The target is a methylated-DNA--protein-cysteine methyltransferase from an unclassified Frondihabitans, one of a family of enzymes that repair alkylated DNA. The site is an exposed strand edge, with a helix and charged loops on one side and a partly hydrophobic patch on the other.

The target sequence: MQKTRLFPTSFVRHDSPVGALGIHTRSGSIIRVDIARGGVLPGEGLDDCPTALHDEARRQFDDYFAGKRDRFDLPLLQIGTPFQDEVWGALLRVACGETISYGELGHRVGRENGARAVGGAISANRIAILIPCHRVVGSDGRITGYTPGEGIETKRWLLRHEQEAFA

The starting design, an 82-residue minibinder: ELEISFRRERVRDDRGRRDFTRYIAELRRNGDGEGFSLSINLQPAPRSPEEIAEDLLAVAAEHMSDDEVDAFRERFREFIRQ

Structure prediction before any mutation:
């Protein structure tokens, strides 16, 4: 008897101003968004298998990067520890063009001295951009880290885009 | 034994303009201190309890027996009717 019941993952590559995006879906939800680093996507070698959800995600990303959309309406499915999930859920409340500090995000999820733990949850986010971990900054506004894409440069680009394209 | 709990929350962004439902399932086995959590953020478009459960299972089922999957479906259906 098969022990694993995996629903198939479908993948598409989508070009963007921050590099190629790898958009992974399973069932009716997005489970992962990668940003290429040095032109390489994690999961390179997967066959493109676009679904209607991929088509919609591509459209919304195009609109976002063109300055025509400041919020995404896409089904996102995440799995992690309860703490990670609380942090990612709290990030969904941080609007485009706004930022939050690591400490304040920790406070919102019930951890008064949780900036380090929050940082760990942020780096574990598998759904770049759509779970807006790029909107978390130091209490002085400094940009201190970003795992996807070209790292801090991608985060800086996204924040500038959100400030300039949407006011 | 697999412990399953469900909750839902309405999410609005800090500007009060975005409103969607987040469904959260927490799963924990005997002796597992933290367990794990999975969540789905849904658009306003309607989905049946069965569709939501299947989306959550798309990631969770690899860690479950057939009986546990069936139980997950039934308990989610009961949860959503509240």
């Amino acid at each position: 008897m098969q022990k694993t019941r995996l629903f198939p993952t479908s993948f598409v590559r989508h070009d963007s101003p921050v590099g190629a995006l790898g958009i992974h879906t399973r069932s009716g939800s997005i489970i992962r968004v990668d940003i290429a680093r040095g032109g390489v996507l994690p999961g390179e070698g997967l066959d493109d298998c676009p679904t209607a959800l991929h088509d919609e995600a591509r459209r919304q990303f195009d609109d976002y990067f063109a300055g025509k959309r400041d919020r995404f309406d896409l089904p996102l499915l995440q799995i992690g520890t309860p703490f990670q999930d609380e942090v990612w859920g709290a990030l969904l409340r941080v609007a485009c063009g706004e930022t939050i500090s690591y400490g304040e995000l920790g406070h919102r999820v019930g951890r008064e001295n949780g900036a380090r733990a929050v940082g760990g949850a942020i780096s574990a986010n598998r759904i770049a951009i759509l779970i807006p971990c790029h909107r978390v900054v130091g209490s002085d506004g400094r940009i201190t880290g970003y795992t996807p894409g070209e790292g801090i440069e991608t985060k800086r680009w996204l924040l500038r885009h959100e400030q300039e394209a949407f006011a | 034994e697999l412990e399953i709990s469900f909750r839902r929350e309405r999410v609005r962004d800090d500007r009060g303009r975005r409103d969607f439902t987040r469904y959260i399932a927490e799963l924990r086995r005997n002796g597992d201190g933290e367990g794990f959590s999975l969540s789905i953020n849904l658009q306003p478009a309607p989905r049946s309890p069965e569709e939501i459960a299947e989306d959550l299972l798309a990631v969770a089922a690899e860690h479950m027996s057939d009986d546990e999957v069936d139980a997950f479906r039934e308990r989610f259906r009961e949860f959503i009717r509240q």

All structures and binding outcomes here are computed, and none is measured.

The binder's third strand pairs with target L76 to G80. Its first two strands and their connecting loop reach over the target helix carrying D85, L92 and R93, while its first helix lies against target F7, L77 and I79. Each design mutates the best one so far, the incumbent.

The D14->E, D66->E design is set against the starting binder, and its predicted binding is indistinguishable. Both mutations lengthen an acidic side chain. Binder E14 keeps the salt bridge to target R108 but loses a backbone hydrogen bond to R93, and binder E66 gives up the bridge to target R5. Neither mutation is kept.

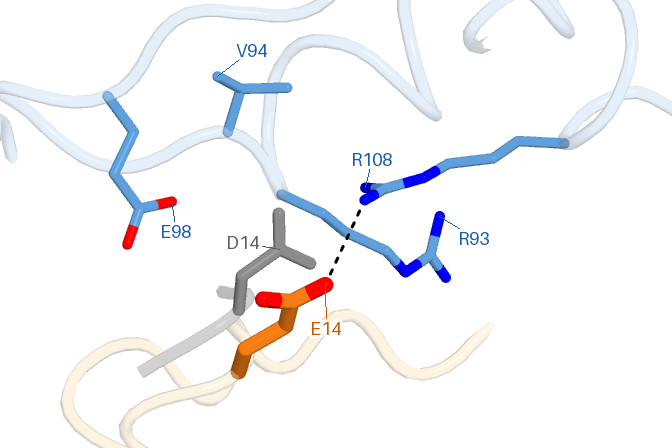
D14->E beside target R93, E98 and R108, with the old side chain gray, the new one orange and target residues blue. Here and below, any dashes link polar atoms that lie close in one sampled model; the description keeps to bonds found in a majority of the models.

Introducing E26->R, E34->I and S39->K leaves predicted affinity about level. Binder R26 gains salt bridges to target D85 and E86, and binder I34 meets target I79. Position 39 shifts its backbone pairing from target Q78 to L76, which binder N41 lets go. Gains and losses may cancel, and the incumbent stays.

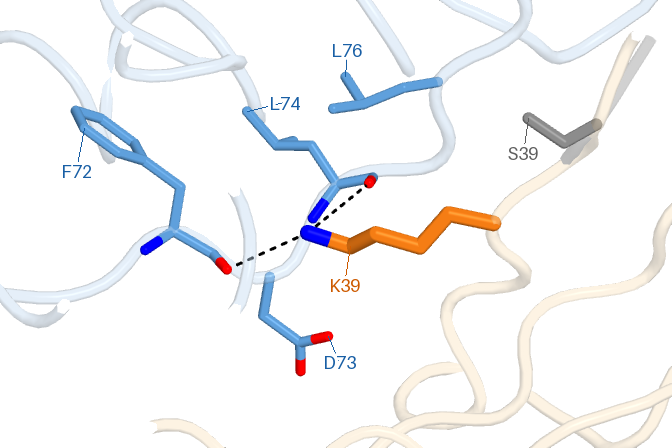
S39->K near target L74 and L76, with the old binder laid onto the new pose.

The Q43->V, D55->M, A58->S design is expected to bind more tightly than the incumbent. At binder position 55, hydrogen bonds to target S27 and G28 give way to packing against G28, perhaps sparing the cost of partly burying a charge. Binder S58 keeps alanine's contacts, and V43 still touches target D73. Elsewhere, binder I40, A61 and E54 gain contacts with target L77, F7 and R5, respectively. All three mutations carry forward.

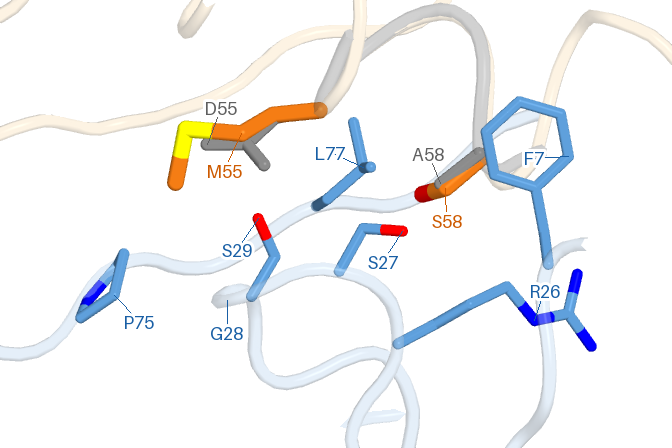
A58->S and D55->M with target F7, R26, S27 and G28.

With I40->V and L56->M, modelled binding matches the incumbent's. The shorter valine draws back from target L77, which binder position 56 only grazes before and after. Slightly less packing here seems tolerable, but neither mutation is adopted.

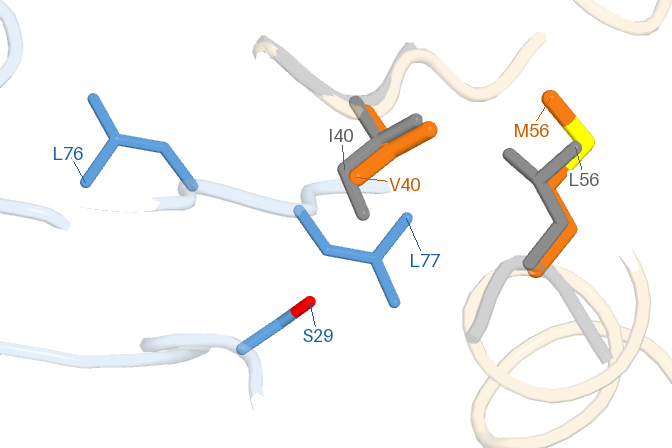
I40->V and L56->M beside target S29, L76 and L77.

Introducing R22->L, I24->T and N41->A keeps predicted affinity about where it is, so the incumbent stands. Losing binder R22 removes a salt bridge to target D85, apparently a dispensable one, and position 24 remains marginal. Binder A41 still pairs with target L76, a backbone bond that does not use the side chain.

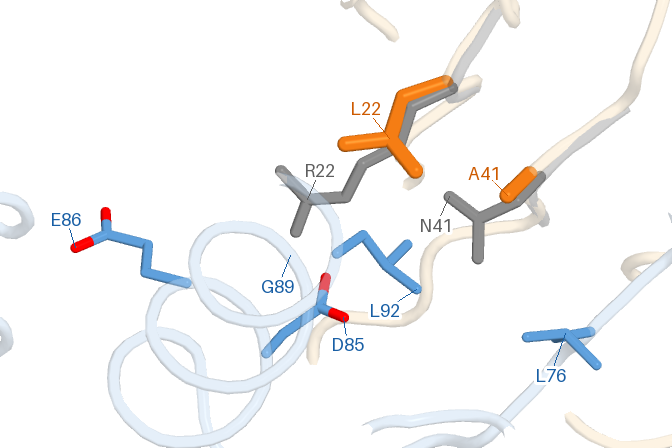
N41->A and R22->L with target L76, D85, G89 and L92.

The L38->Y, V43->I, L57->M design is expected to bind less tightly and is dropped. Binder L38 touches both target L77 and I79, whereas tyrosine keeps only I79, and nearby binder E34 and F36 lose their packing. The ring may be too bulky for this spot. Binder I43 also loosens from target D73, while M57 stays peripheral.

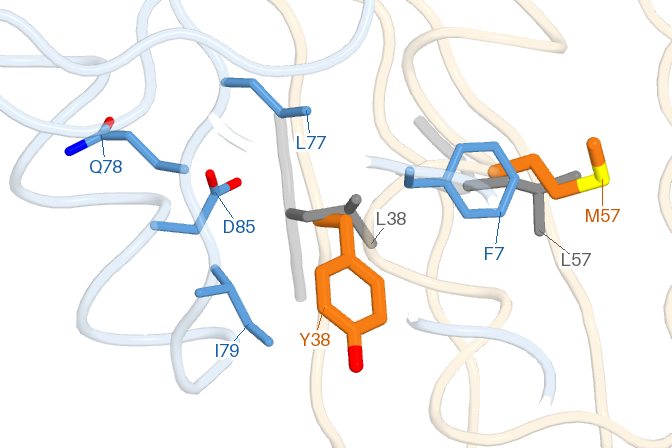
L38->Y and L57->M with target F7, L77 and I79.

Set against the incumbent, the R15->N, G35->I, V59->F design has inferior predicted binding. Binder F59 adds target R26 and I31 to its neighbours, and binder I35 reaches target P82. However, asparagine loses the salt bridge from binder R15 to target E98, and other contacts lapse too. The extra packing apparently fails to compensate.

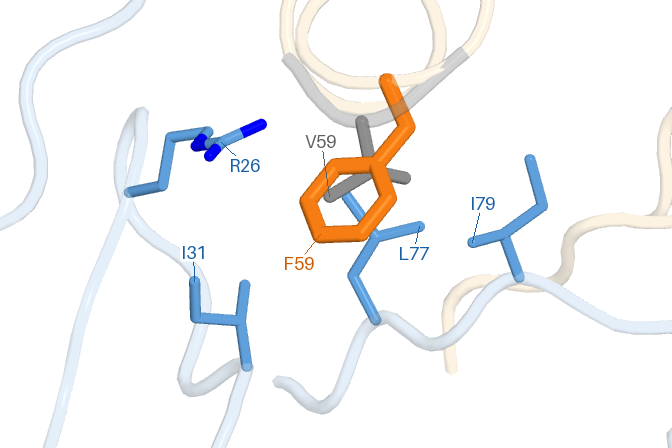
V59->F among target R26, I31, L77 and I79.

Introducing F20->R, S39->R and M55->D sharply lowers predicted affinity. Binder R39 forms salt bridges with target D85 and E86 but loses the backbone pairing with Q78. Binder R20 scarcely reaches target L92, a natural partner for the former phenyl ring, and position 55 reverts to an acid. Any of these new charges could contribute.

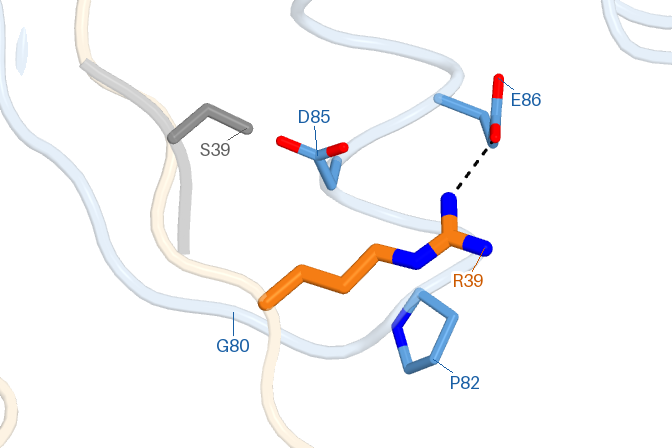
S39->R near target D85 and E86, with the old binder laid onto the new pose.

The R15->G, E34->D, A60->L design is predicted to bind more weakly. Binder L60 gains packing against target I79, but binder G15 and D34 make no lasting contact. As with asparagine at position 15, the bridge to target E98 disappears, which suggests that the arginine is useful.

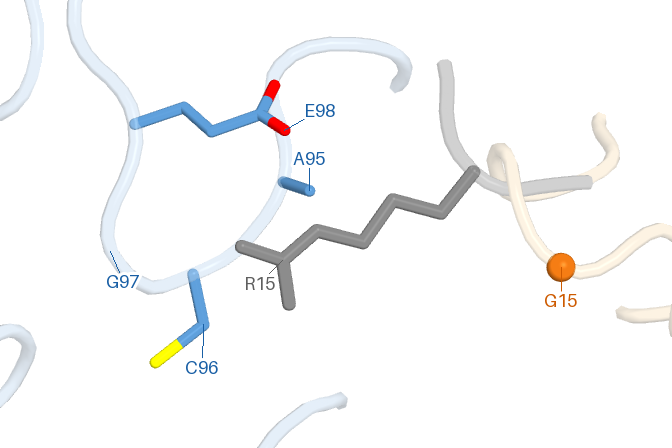
R15->G beside target A95, C96 and E98.

When V11->I, L38->E and A61->V are set against the incumbent, modelled binding is far poorer. Binder I11 and V61 both broaden their contacts, so suspicion falls on binder E38. It loses target L77 and puts a carboxylate against the hydrophobic target I79, which offers nothing to offset the charge.

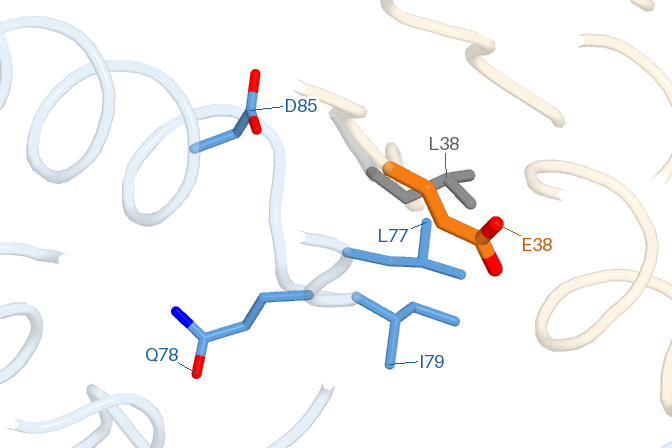
L38->E with target L77, Q78, I79 and D85.

Introducing R7->F, L57->R and A61->R greatly reduces predicted affinity. The binder can no longer be placed reliably, so there are no new contacts to interpret. In the incumbent, binder R7 bridges to target E86, and binder L57 and A61 lie near target F7. Two long cations might fit poorly there, close to target K3 and R5.

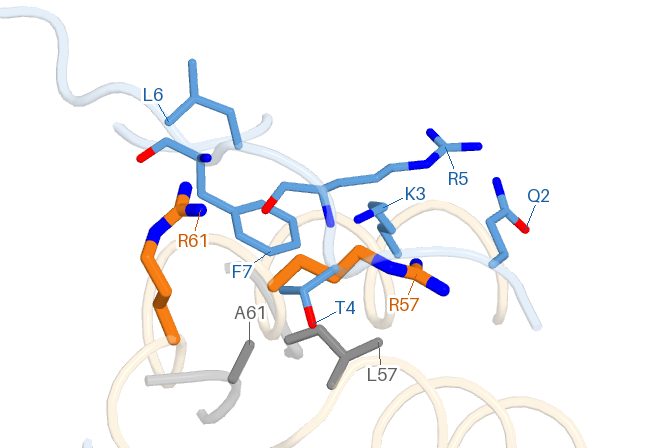
A61->R and L57->R near target K3, R5 and F7, with the variant laid onto the earlier design's pose.

The R12->Q, S39->Y, S58->D design is expected to bind much less tightly. Binder D58 gains a salt bridge to target R26, and position 12 remains marginal. Binder Y39 touches target I131 but forfeits serine's hydrogen bonds to target Q78 and D85. Disturbed strand pairing is a plausible cause, although the earlier lysine design avoids a penalty while pairing elsewhere.

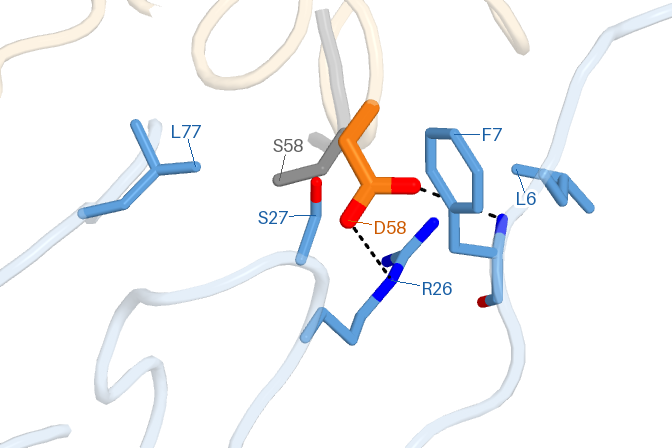
S58->D beside target F7, R26 and S27.

The F36->L, I40->L design is compared with the incumbent, and its computed binding is superior. The leucines keep the same partners, target I79 and L77 respectively, so these contacts do not explain the gain. Elsewhere, binder R15 adds a hydrogen bond to the backbone of target C96, and binder E62 bridges to target R26. This becomes the incumbent.

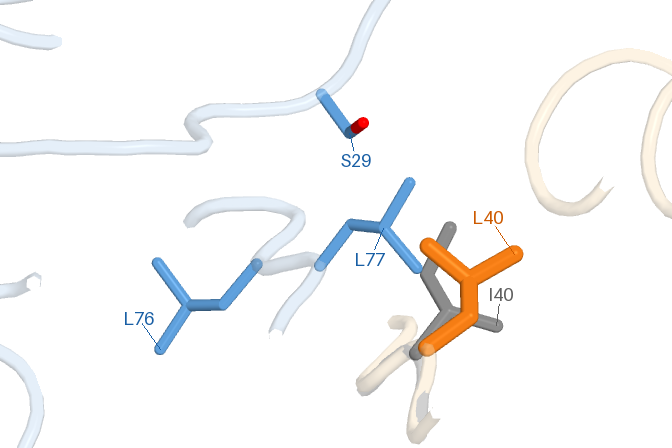
I40->L with target S29, L76 and L77.

Introducing E9->R, L40->P and A61->D lowers predicted affinity. Binder position 9 switches its salt bridge from target R93 to E86, and binder V11 and D13 come away from target R93. The other two positions keep their partners, but proline generally suits strands poorly, and aspartate is an awkward neighbour for target F7. The mutations are discarded.

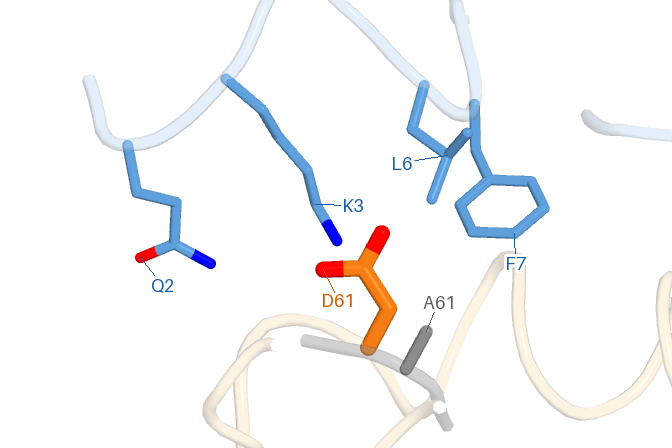
A61->D near target K3, L6 and F7.

The R18->Q, L38->V, P44->G design is predicted to bind more tightly. Binder Q18 still rests against target R71, now without a like charge, and hydrogen-bonds to the backbone of target F72. Relief of repulsion may explain the gain, though no mutation is tested alone. Binder V38, a good strand former, keeps target I79 but not L77, and position 44 still makes no stable contact. All three are kept.

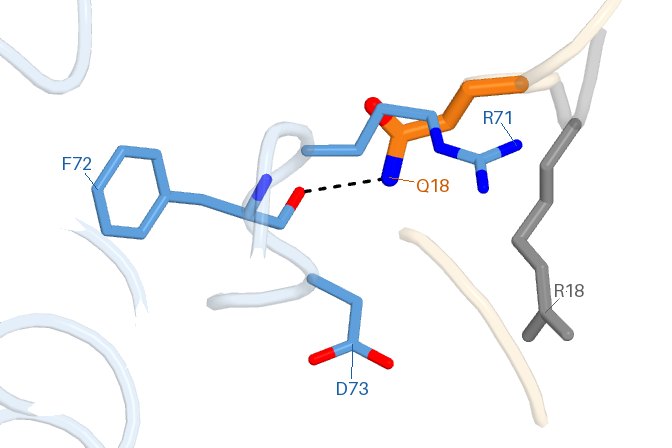
R18->Q beside target R71, F72 and D73.

The R7->M, F20->H, L40->F design is set against this incumbent, and its modelled binding is inferior. Each mutation gives something up. Binder M7 cannot form the salt bridge to target E86, the more polar binder H20 only brushes target L92, and binder F40 meets target P75 instead of L77.

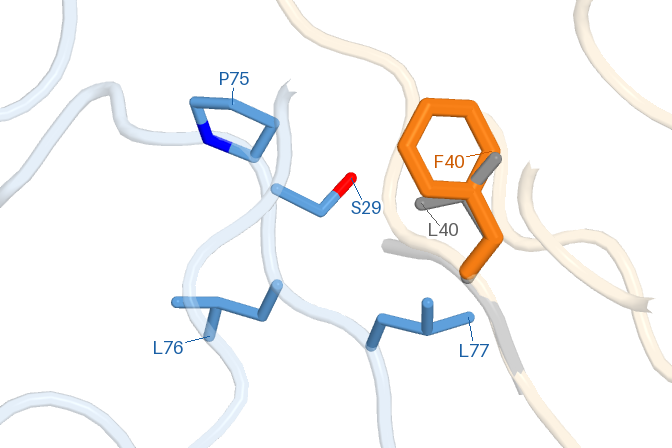
L40->F with target S29, P75, L76 and L77.

The best design overall therefore carries R18->Q, F36->L, L38->V, I40->L, Q43->V, P44->G, D55->M and A58->S, and is predicted to bind far better than the start, with a confidently modelled interface.

Its sequence: ELEISFRRERVRDDRGRQDFTRYIAELRRNGDGEGLSVSLNLVGAPRSPEEIAEMLLSVAAEHMSDDEVDAFRERFREFIRQ

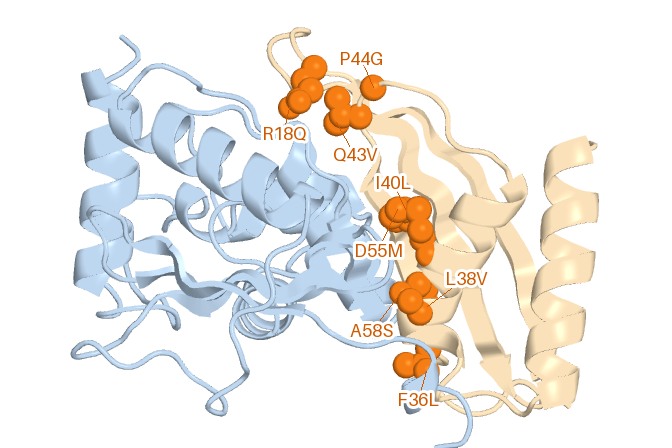
The final complex, with the target pale blue, the binder pale orange and side chains that differ from the start as orange spheres.

Because mutations always arrive in groups, lessons about single positions are inferences. The predictions favor a binder strand whose positions 37, 39 and 41 pair with the backbone of target G80, Q78 and L76. Serines at binder 37 and 39 also hydrogen-bond to target D85. Between the paired positions, modest aliphatic side chains suit target L77 and I79, with valine at binder 38 and leucine at 40 in the best design.

Around that strand, the predictions favor binder phenylalanine at 20 against target L92, arginine at 15 facing target E98, neutral glutamine at 18 beside target R71, and methionine over aspartate at 55. Alanine is the safest choice at binder 61, where every replacement comes in a losing design. The models also argue against tyrosine or glutamate at binder 38, arginine or tyrosine at 39, and proline or phenylalanine at 40. Above all, they favor keeping the strand paired and its hydrophobic neighbours well fitted over simply adding salt bridges.